A minibinder for TsaE

The target is the tRNA threonylcarbamoyladenosine biosynthesis protein TsaE from Syntrophomonadaceae bacterium.

Target sequence: MILKSIYIHTERPEDTFQVGAVIGQTLPAGSVVCLYGDLGAGKTKLTQGIGSGLGVKEPINSPTFTLINLYQGRLPLYHLDLYRLVEPEELEELGWEDYIYGEGIAVIEWPEKLHGQLPASYLKIRLDQMETATEEQRQLIIEGIGRAGSELMHLILANLAVLKNIKISTR

Starting binder sequence: SKLTEKQKEQVEIGELFAEALEEYQENPSEDPEETFEIVFAEFAKKLEPIKDKSAVETAKKNFKLQVEKIQ

In silico complex, binder last:
């Protein structure tokens, strides 16, 4: 069985934001989105888009010191940024499982810090700067993990195809 | 699954869209317009059972737009 991934090429940060907005408009309750990529790859810009698509009115900023910020749109948005996580006890004290297994939308930057403690189904999104691209171009690789994750991936694809300034391919 | 019936149809559209796009990309030919017509016809046929006809027309339009970016 060949697992399919969606490859999205964006030209500008605004395109990454619009991809996020479609995702935020589309995701059902309980969805988990894991964002991978280096510093500056666009994870926070994508999260800002997701928040916009959910109808979040507050500015969305990285939760530098708290590891998590909570927002309310049509569903609760749990924005976790684990970049600064040092001790396993910090994660447990955060009560992170309530957010990831809850009924809102969890968006997790730096999910590597969870050491594989992820639900069976989720969206995996990797953002990379392309090797031969301009500084602003990005590649987003979206993969649905598990059956429910695969459904989320295809649901998003059906809605992403309206965006004029992105190029979509599959593998 | 917690998906609505409308969302389940959108999942099916997304699956068919991904299949059509992959088929177009993996079957290069001397005549890209001929390849498009064959793939699009099959895509459109598979979309016929979908009840939300507005979503079907949107998907067809979007497939054409994405193919144009490849050409």
């Amino acid at each position: 069985m060949i697992l399919k991934s969606i490859y999205i090429h964006t030209e500008r940060p605004e395109d990454t934001f619009q991809v996020g907005a479609v995702i935020g408009q589309t995701l059902p309750a309980g969805s988990v989105v894991c964002l991978y990529g280096d510093l500056g790859a666009g994870k926070t810009k994508l999260t800002q888009g997701i928040g916009s698509g959910l109808g979040v009115k507050e500015p969305i900023n990285s939760p530098t010191f708290t590891l998590i910020n909570l927002y309310q749109g049509r569903l609760p948005l749990y924005h976790l940024d684990l970049y600064r996580l040092v001790e396993p006890e910090e994660l447990e004290e955060l009560g992170w499982e309530d957010y990831i297994y809850g009924e809102g939308i969890a968006v997790i930057e730096w999910p590597e810090k969870l050491h594989g403690q992820l639900p069976a189904s989720y969206l995996k999104i990797r953002l990379d700067q392309m090797e031969t691209a301009t500084e602003e171009q990005r590649q987003l690789i979206i993969e649905g993990i598990g059956r429910a994750g695969s459904e989320l991936m295809h649901l998003i694809l059906a809605n992403l195809a309206v965006l004029k300034n992105i190029k979509i391919s599959t593998r | 699954s917690k998906l609505t019936e409308k969302q389940k149809e959108q999942v099916e559209i997304g699956e068919l869209f991904a299949e059509a796009l992959e088929e177009y990309q993996e079957n290069p030919s001397e005549d890209p317009e001929e390849t498009f017509e064959i793939v699009f016809a099959e895509f459109a046929k598979k979309l016929e059972p979908i009840k939300d006809k507005s979503a079907v027309e949107t998907a067809k339009k979007n497939f054409k737009l994405q193919v144009e970016k490849i050409q």

All structures here, and all verdicts on how a substitution affects binding, are computed rather than measured.

1. V11A, in the binder's first helix, makes the modelled interaction weaker than that of the starting design, which remains the running best. Val11 rests against target Glu151 and Leu155, whereas alanine reaches only Leu155. The branched nonpolar side chain probably helps by spanning adjacent turns of the target helix.

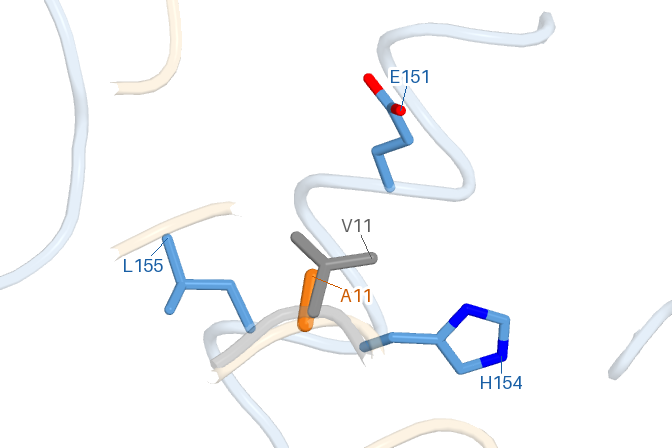
V11A, with the old side chain in gray, the new one in orange, and target Glu151, His154 and Leu155 in blue. Throughout, dashed lines are the polar contacts of just the one model drawn; a bond that most other predictions lack is treated as absent in the text.

2. L21H, farther along the first helix, has a strongly negative predicted effect and is dropped. Leu21 lies against Ile168 and Ser169 on a target strand, but with histidine the binder cannot be placed reliably. A flat, polar ring may be a poor partner for the aliphatic isoleucine.

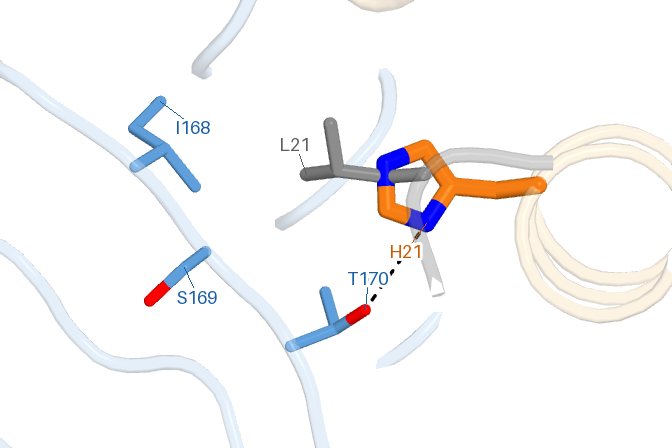
L21H beside target Ile168, Ser169 and Thr170.

3. With V11N, the modelled interaction gets much weaker, so valine stays. Its contacts with target Glu151 and Leu155 give way to an uncertain binding arrangement. Together with the alanine result, this suggests a need for nonpolar bulk, since an amide is costly to withdraw from water without hydrogen-bond partners.

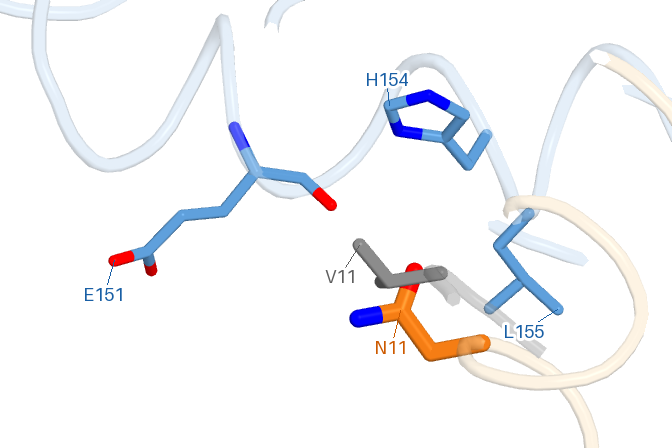
V11N near target Glu151, His154 and Leu155.

4. This candidate pairs A18G with L21A in the first helix, and the predicted effect is sharply negative. In the running best, Ala18 only grazes target His154, Leu157 and Thr170, while Leu21 meets target Ile168 and Ser169. The candidate yields no dependable complex and is discarded. Glycine may loosen the helix and alanine may leave a gap, but their effects cannot be separated.

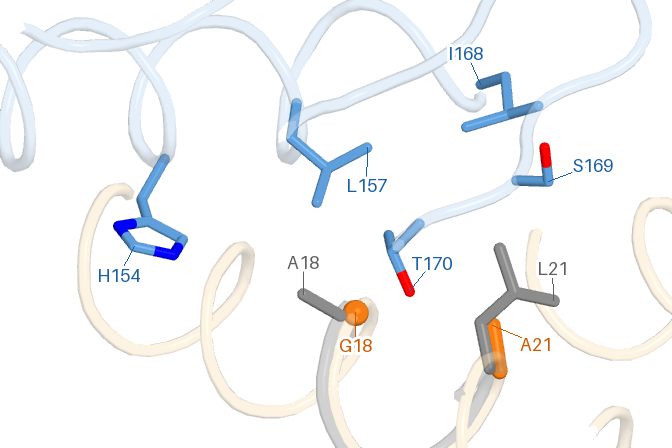
A18G and L21A superimposed on the earlier design's pose, with target His154, Leu157, Ile168, Ser169 and Thr170.

5. E15K, a charge reversal in the first helix, weakens the modelled interaction and is not kept. Both side chains touch target His154, but binder Gln7 loses its contact with target Leu155. Glutamate may suit the histidine better electrostatically, or lysine may shift how the helix sits.

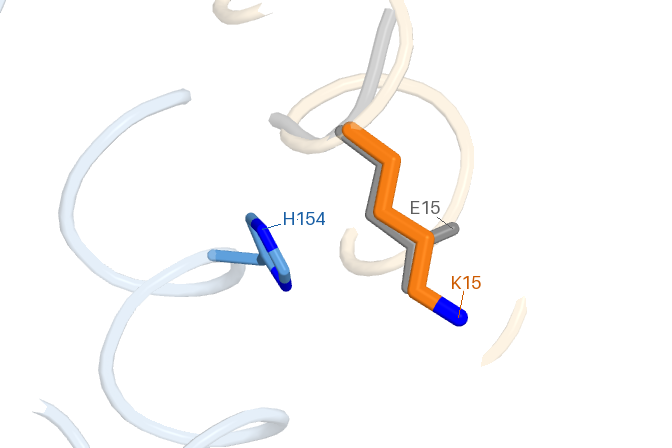
E15K next to target His154.

6. The predicted effect of Q10T, also in the first helix, is negative, and glutamine is retained. Either residue lies against target Leu155, so the contacts do not explain the difference. Threonine's lower preference for helices could contribute.

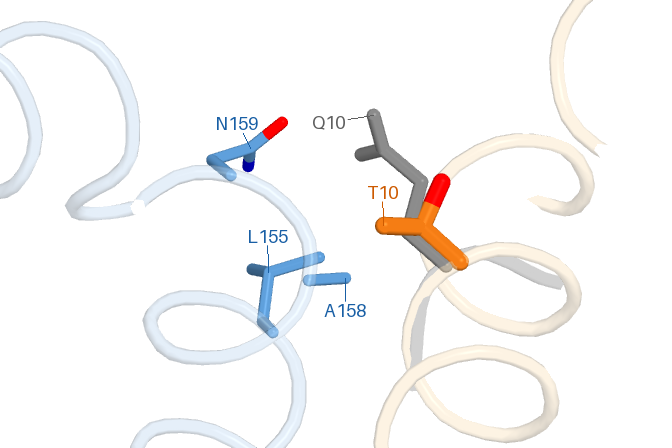
Q10T with target Leu155, Ala158 and Asn159.

7. L21R makes the modelled interaction far weaker and is rejected. Where leucine fits against target Ile168 and Ser169, arginine leaves the binder without a credible placement. Its length and charge presumably conflict with a site suited to a medium-sized hydrophobic group.

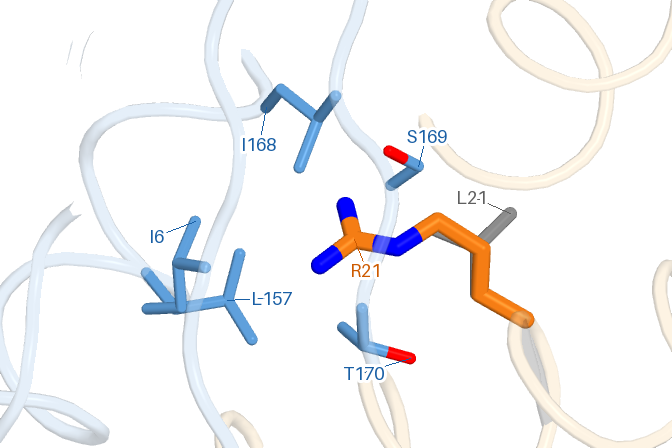
L21R overlaid on the earlier design's pose, among target Ile6, Leu157, Ile168, Ser169 and Thr170.

8. E15N in the first helix and N62Q in the third together have a large negative predicted effect, and neither is kept. Binder Glu15 ordinarily meets target His154, and binder Asn62 meets target Ala161 and Val162. The candidate's own contacts are too uncertain to read. Lost charge at position 15, added length at position 62, or both could be responsible.

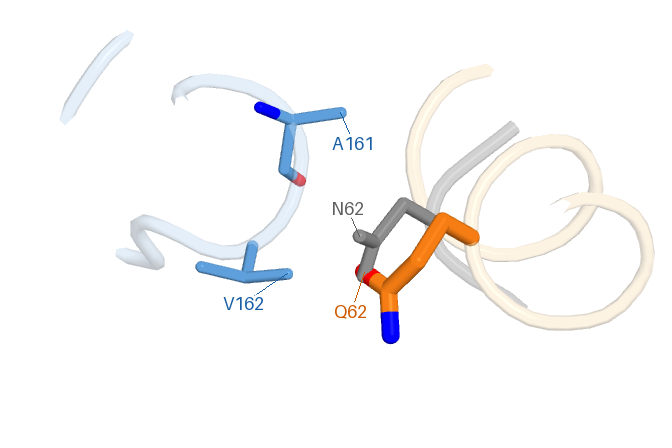
N62Q beside target Ala161 and Val162.

9. When Q7K and E19D enter the first helix, the modelled interaction becomes much weaker, and the starting design is still the running best. Gln7 leans on target Leu155, while Glu19 has no persistent target partner. No trustworthy complex emerges for the pair. Lysine might disturb the leucine contact and aspartate might destabilize the helix, but neither is tested alone.

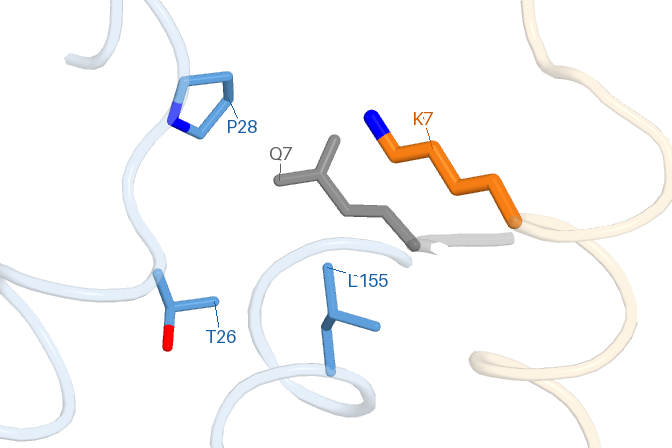
Q7K near target Thr26, Pro28 and Leu155.

10. A18L has a positive predicted effect, and this candidate becomes the running best. Where alanine merely brushes the surface, leucine settles against target Lys4, Ile6 and Leu157. Nearby, binder Leu21 and Glu22 gain contact with target Thr170, and binder Gln25 forms a hydrogen bond to it. The larger hydrophobic side chain appears to fill unused space and help seat this part of the helix.

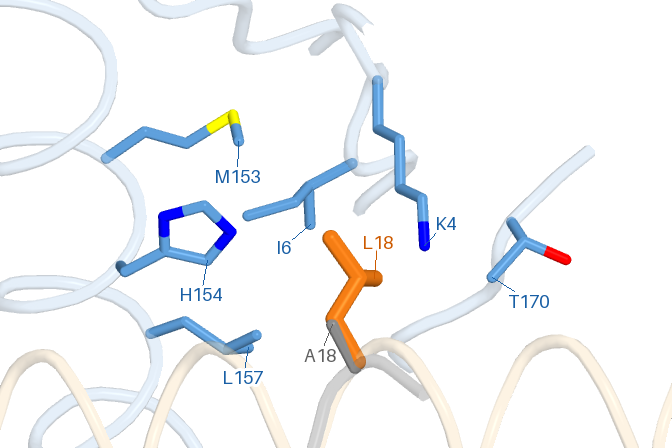
A18L among target Lys4, Ile6, Met153, His154, Leu157 and Thr170.

11. L21Y greatly weakens the modelled interaction relative to the new running best and is set aside. Leu21 now touches target Ile168, Ser169 and Thr170, whereas tyrosine gives no well-defined binding mode. As with histidine and arginine, the likely difficulty is a mismatch in shape and polarity.

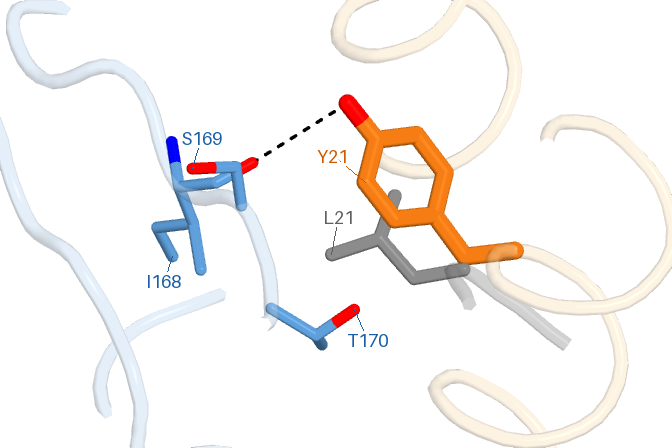
L21Y with target Ile168, Ser169 and Thr170.

12. With Q66N, in the third helix, the modelled interaction gets stronger, and the substitution joins A18L in the running best. Both amides lie against target Ile168 and hydrogen-bond to its backbone, so the contacts alone do not account for the gain. The shorter asparagine may give up less flexibility in making that bond.

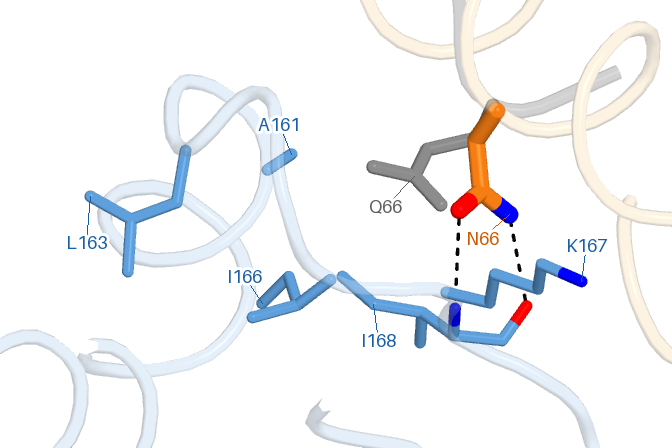
Q66N near target Ala161, Leu163, Ile166, Lys167 and Ile168.

13. For L18V the predicted effect is strongly negative, so leucine remains. Valine keeps the contact with target Leu157 and picks up the target's Leu3, but loses target Lys4 and Ile6. Binder Phe17 also parts from target Leu157, and a new hydrogen bond from binder Asn62 to the backbone of target Ala161 does not compensate. Like alanine, valine seems too short to fill the site as leucine does.

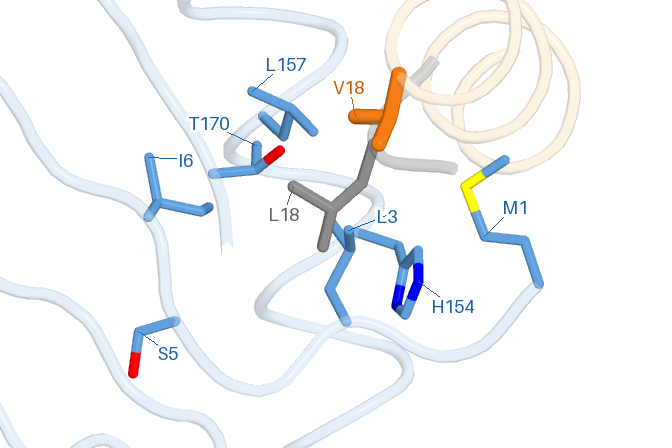
L18V among target Met1, Leu3, Ser5, Ile6, His154, Leu157 and Thr170.

14. N62A and I70L, both in the third helix, strengthen the modelled interaction and are carried into the running best. Ala62 preserves asparagine's contacts with target Ala161 and Val162. Ile70 rests on target Lys167, whereas Leu70 only skims Lys167, Ile168 and Ser169. Elsewhere, binder Leu3 gains contact with target Pro28. A small, helix-favoring alanine plausibly suits its nonpolar partners, but the gain can be assigned only to the pair.

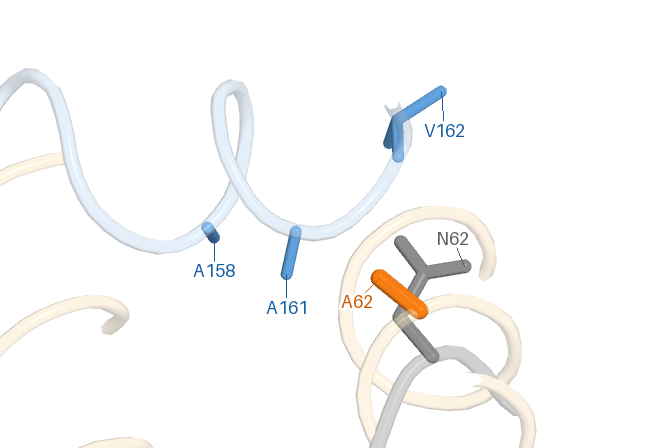
N62A beside target Ala158, Ala161 and Val162.

15. Combining L3F in the binder's opening loop with P32A in its second helix leaves the modelled interaction far weaker, and both are dropped. Binder Leu3 sits against target Pro28 and Glu151, while Pro32 makes no lasting target contact. The candidate's position on the target is unresolved. The aromatic ring may fit poorly, or losing proline may alter the binder's fold.

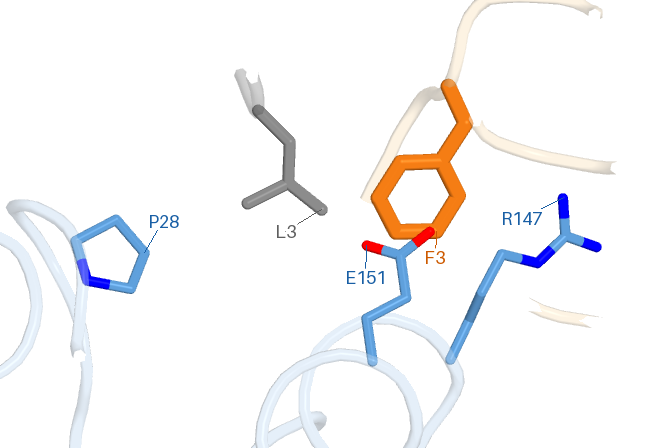
L3F mapped onto the earlier design's pose, with target Pro28, Arg147 and Glu151.

16. E30Q in a loop and L65E in the third helix have a roughly neutral predicted effect, and the running best is unchanged. Position 30 has no steady target partner with either residue. Leu65 has none either, but Glu65 forms a salt bridge with target Lys164. Such a bridge may do little more than repay the cost of partly dehydrating its charges.

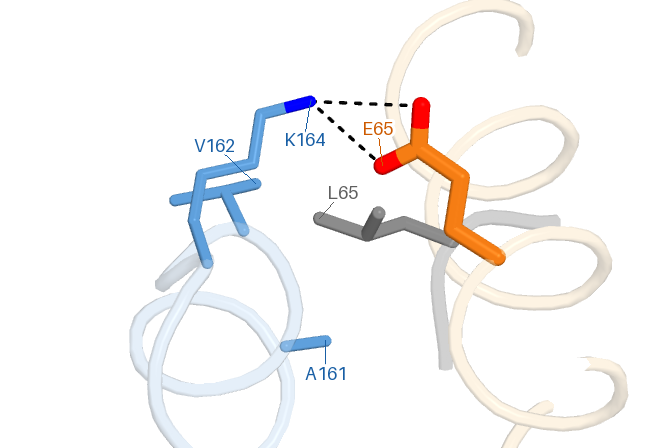
L65E near target Ala161, Val162 and Lys164.

17. Q10E has a large negative predicted effect and is not adopted. Gln10 contacts target Leu155, but with glutamate no reliable complex is found. The two side chains are nearly the same size, which points to the charge as the problem. Given the threonine result too, a long, neutral side chain seems preferred.

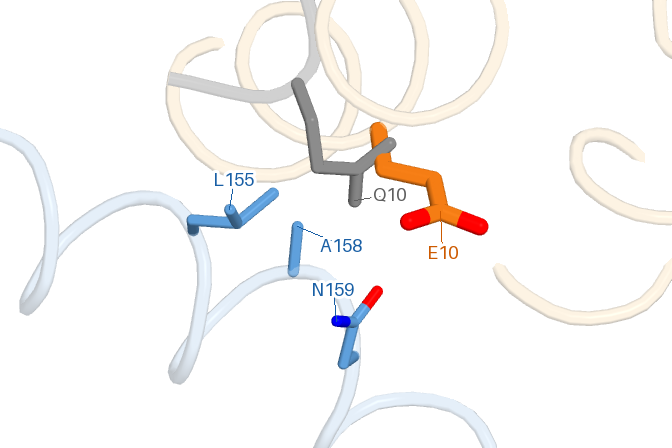
Q10E beside target Leu155, Ala158 and Asn159.

The best design overall is candidate 14, carrying A18L, N62A, Q66N and I70L. Its modelled interaction is much stronger than the starting design's, and its interface is predicted with confidence.

Final binder sequence: SKLTEKQKEQVEIGELFLEALEEYQENPSEDPEETFEIVFAEFAKKLEPIKDKSAVETAKKAFKLNVEKLQ

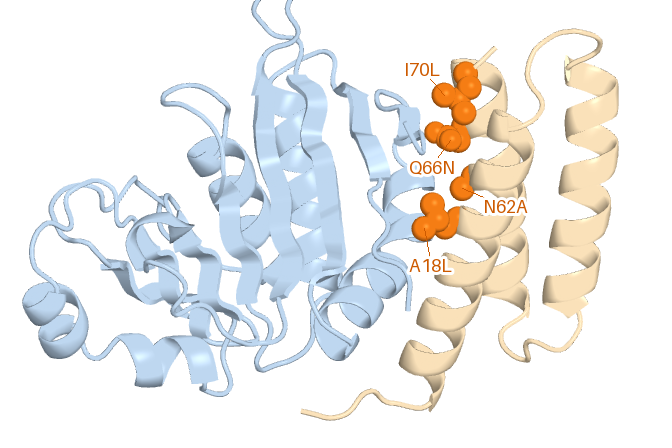
The whole final complex, with the target pale blue, the binder pale orange and the side chains that differ from the start as orange spheres.

For this target, the predictions favor a hydrophobic face on the binder's first helix. Val11 covers target Glu151 and Leu155, Phe17 meets target Leu157, Ala158 and Ala161, and Leu18 reaches target Lys4, Ile6 and Leu157. Leu21 lies along target Ile168 to Thr170 and is preferred to every alternative tried.

Around that face, the favored design keeps neutral Gln7 and Gln10 against target Leu155, and acidic Glu15 against target His154. On the third helix, it uses the short amide of Asn66 to bond to the backbone of target Ile168, and a small Ala62, introduced along with Leu70, against target Ala161 and Val162. It also retains polar links from residues that are never varied: Glu22 forms a salt bridge with target Lys4, Gln25 hydrogen-bonds to target Thr170 and Arg171, and Lys69 bonds to the backbone of target Leu163, Lys164 and Ile166.

The predictions argue against shortening the side chain at binder position 11 or 18, placing polar groups at 11 or 21, using threonine or glutamate at 10, and reversing the charge at 15.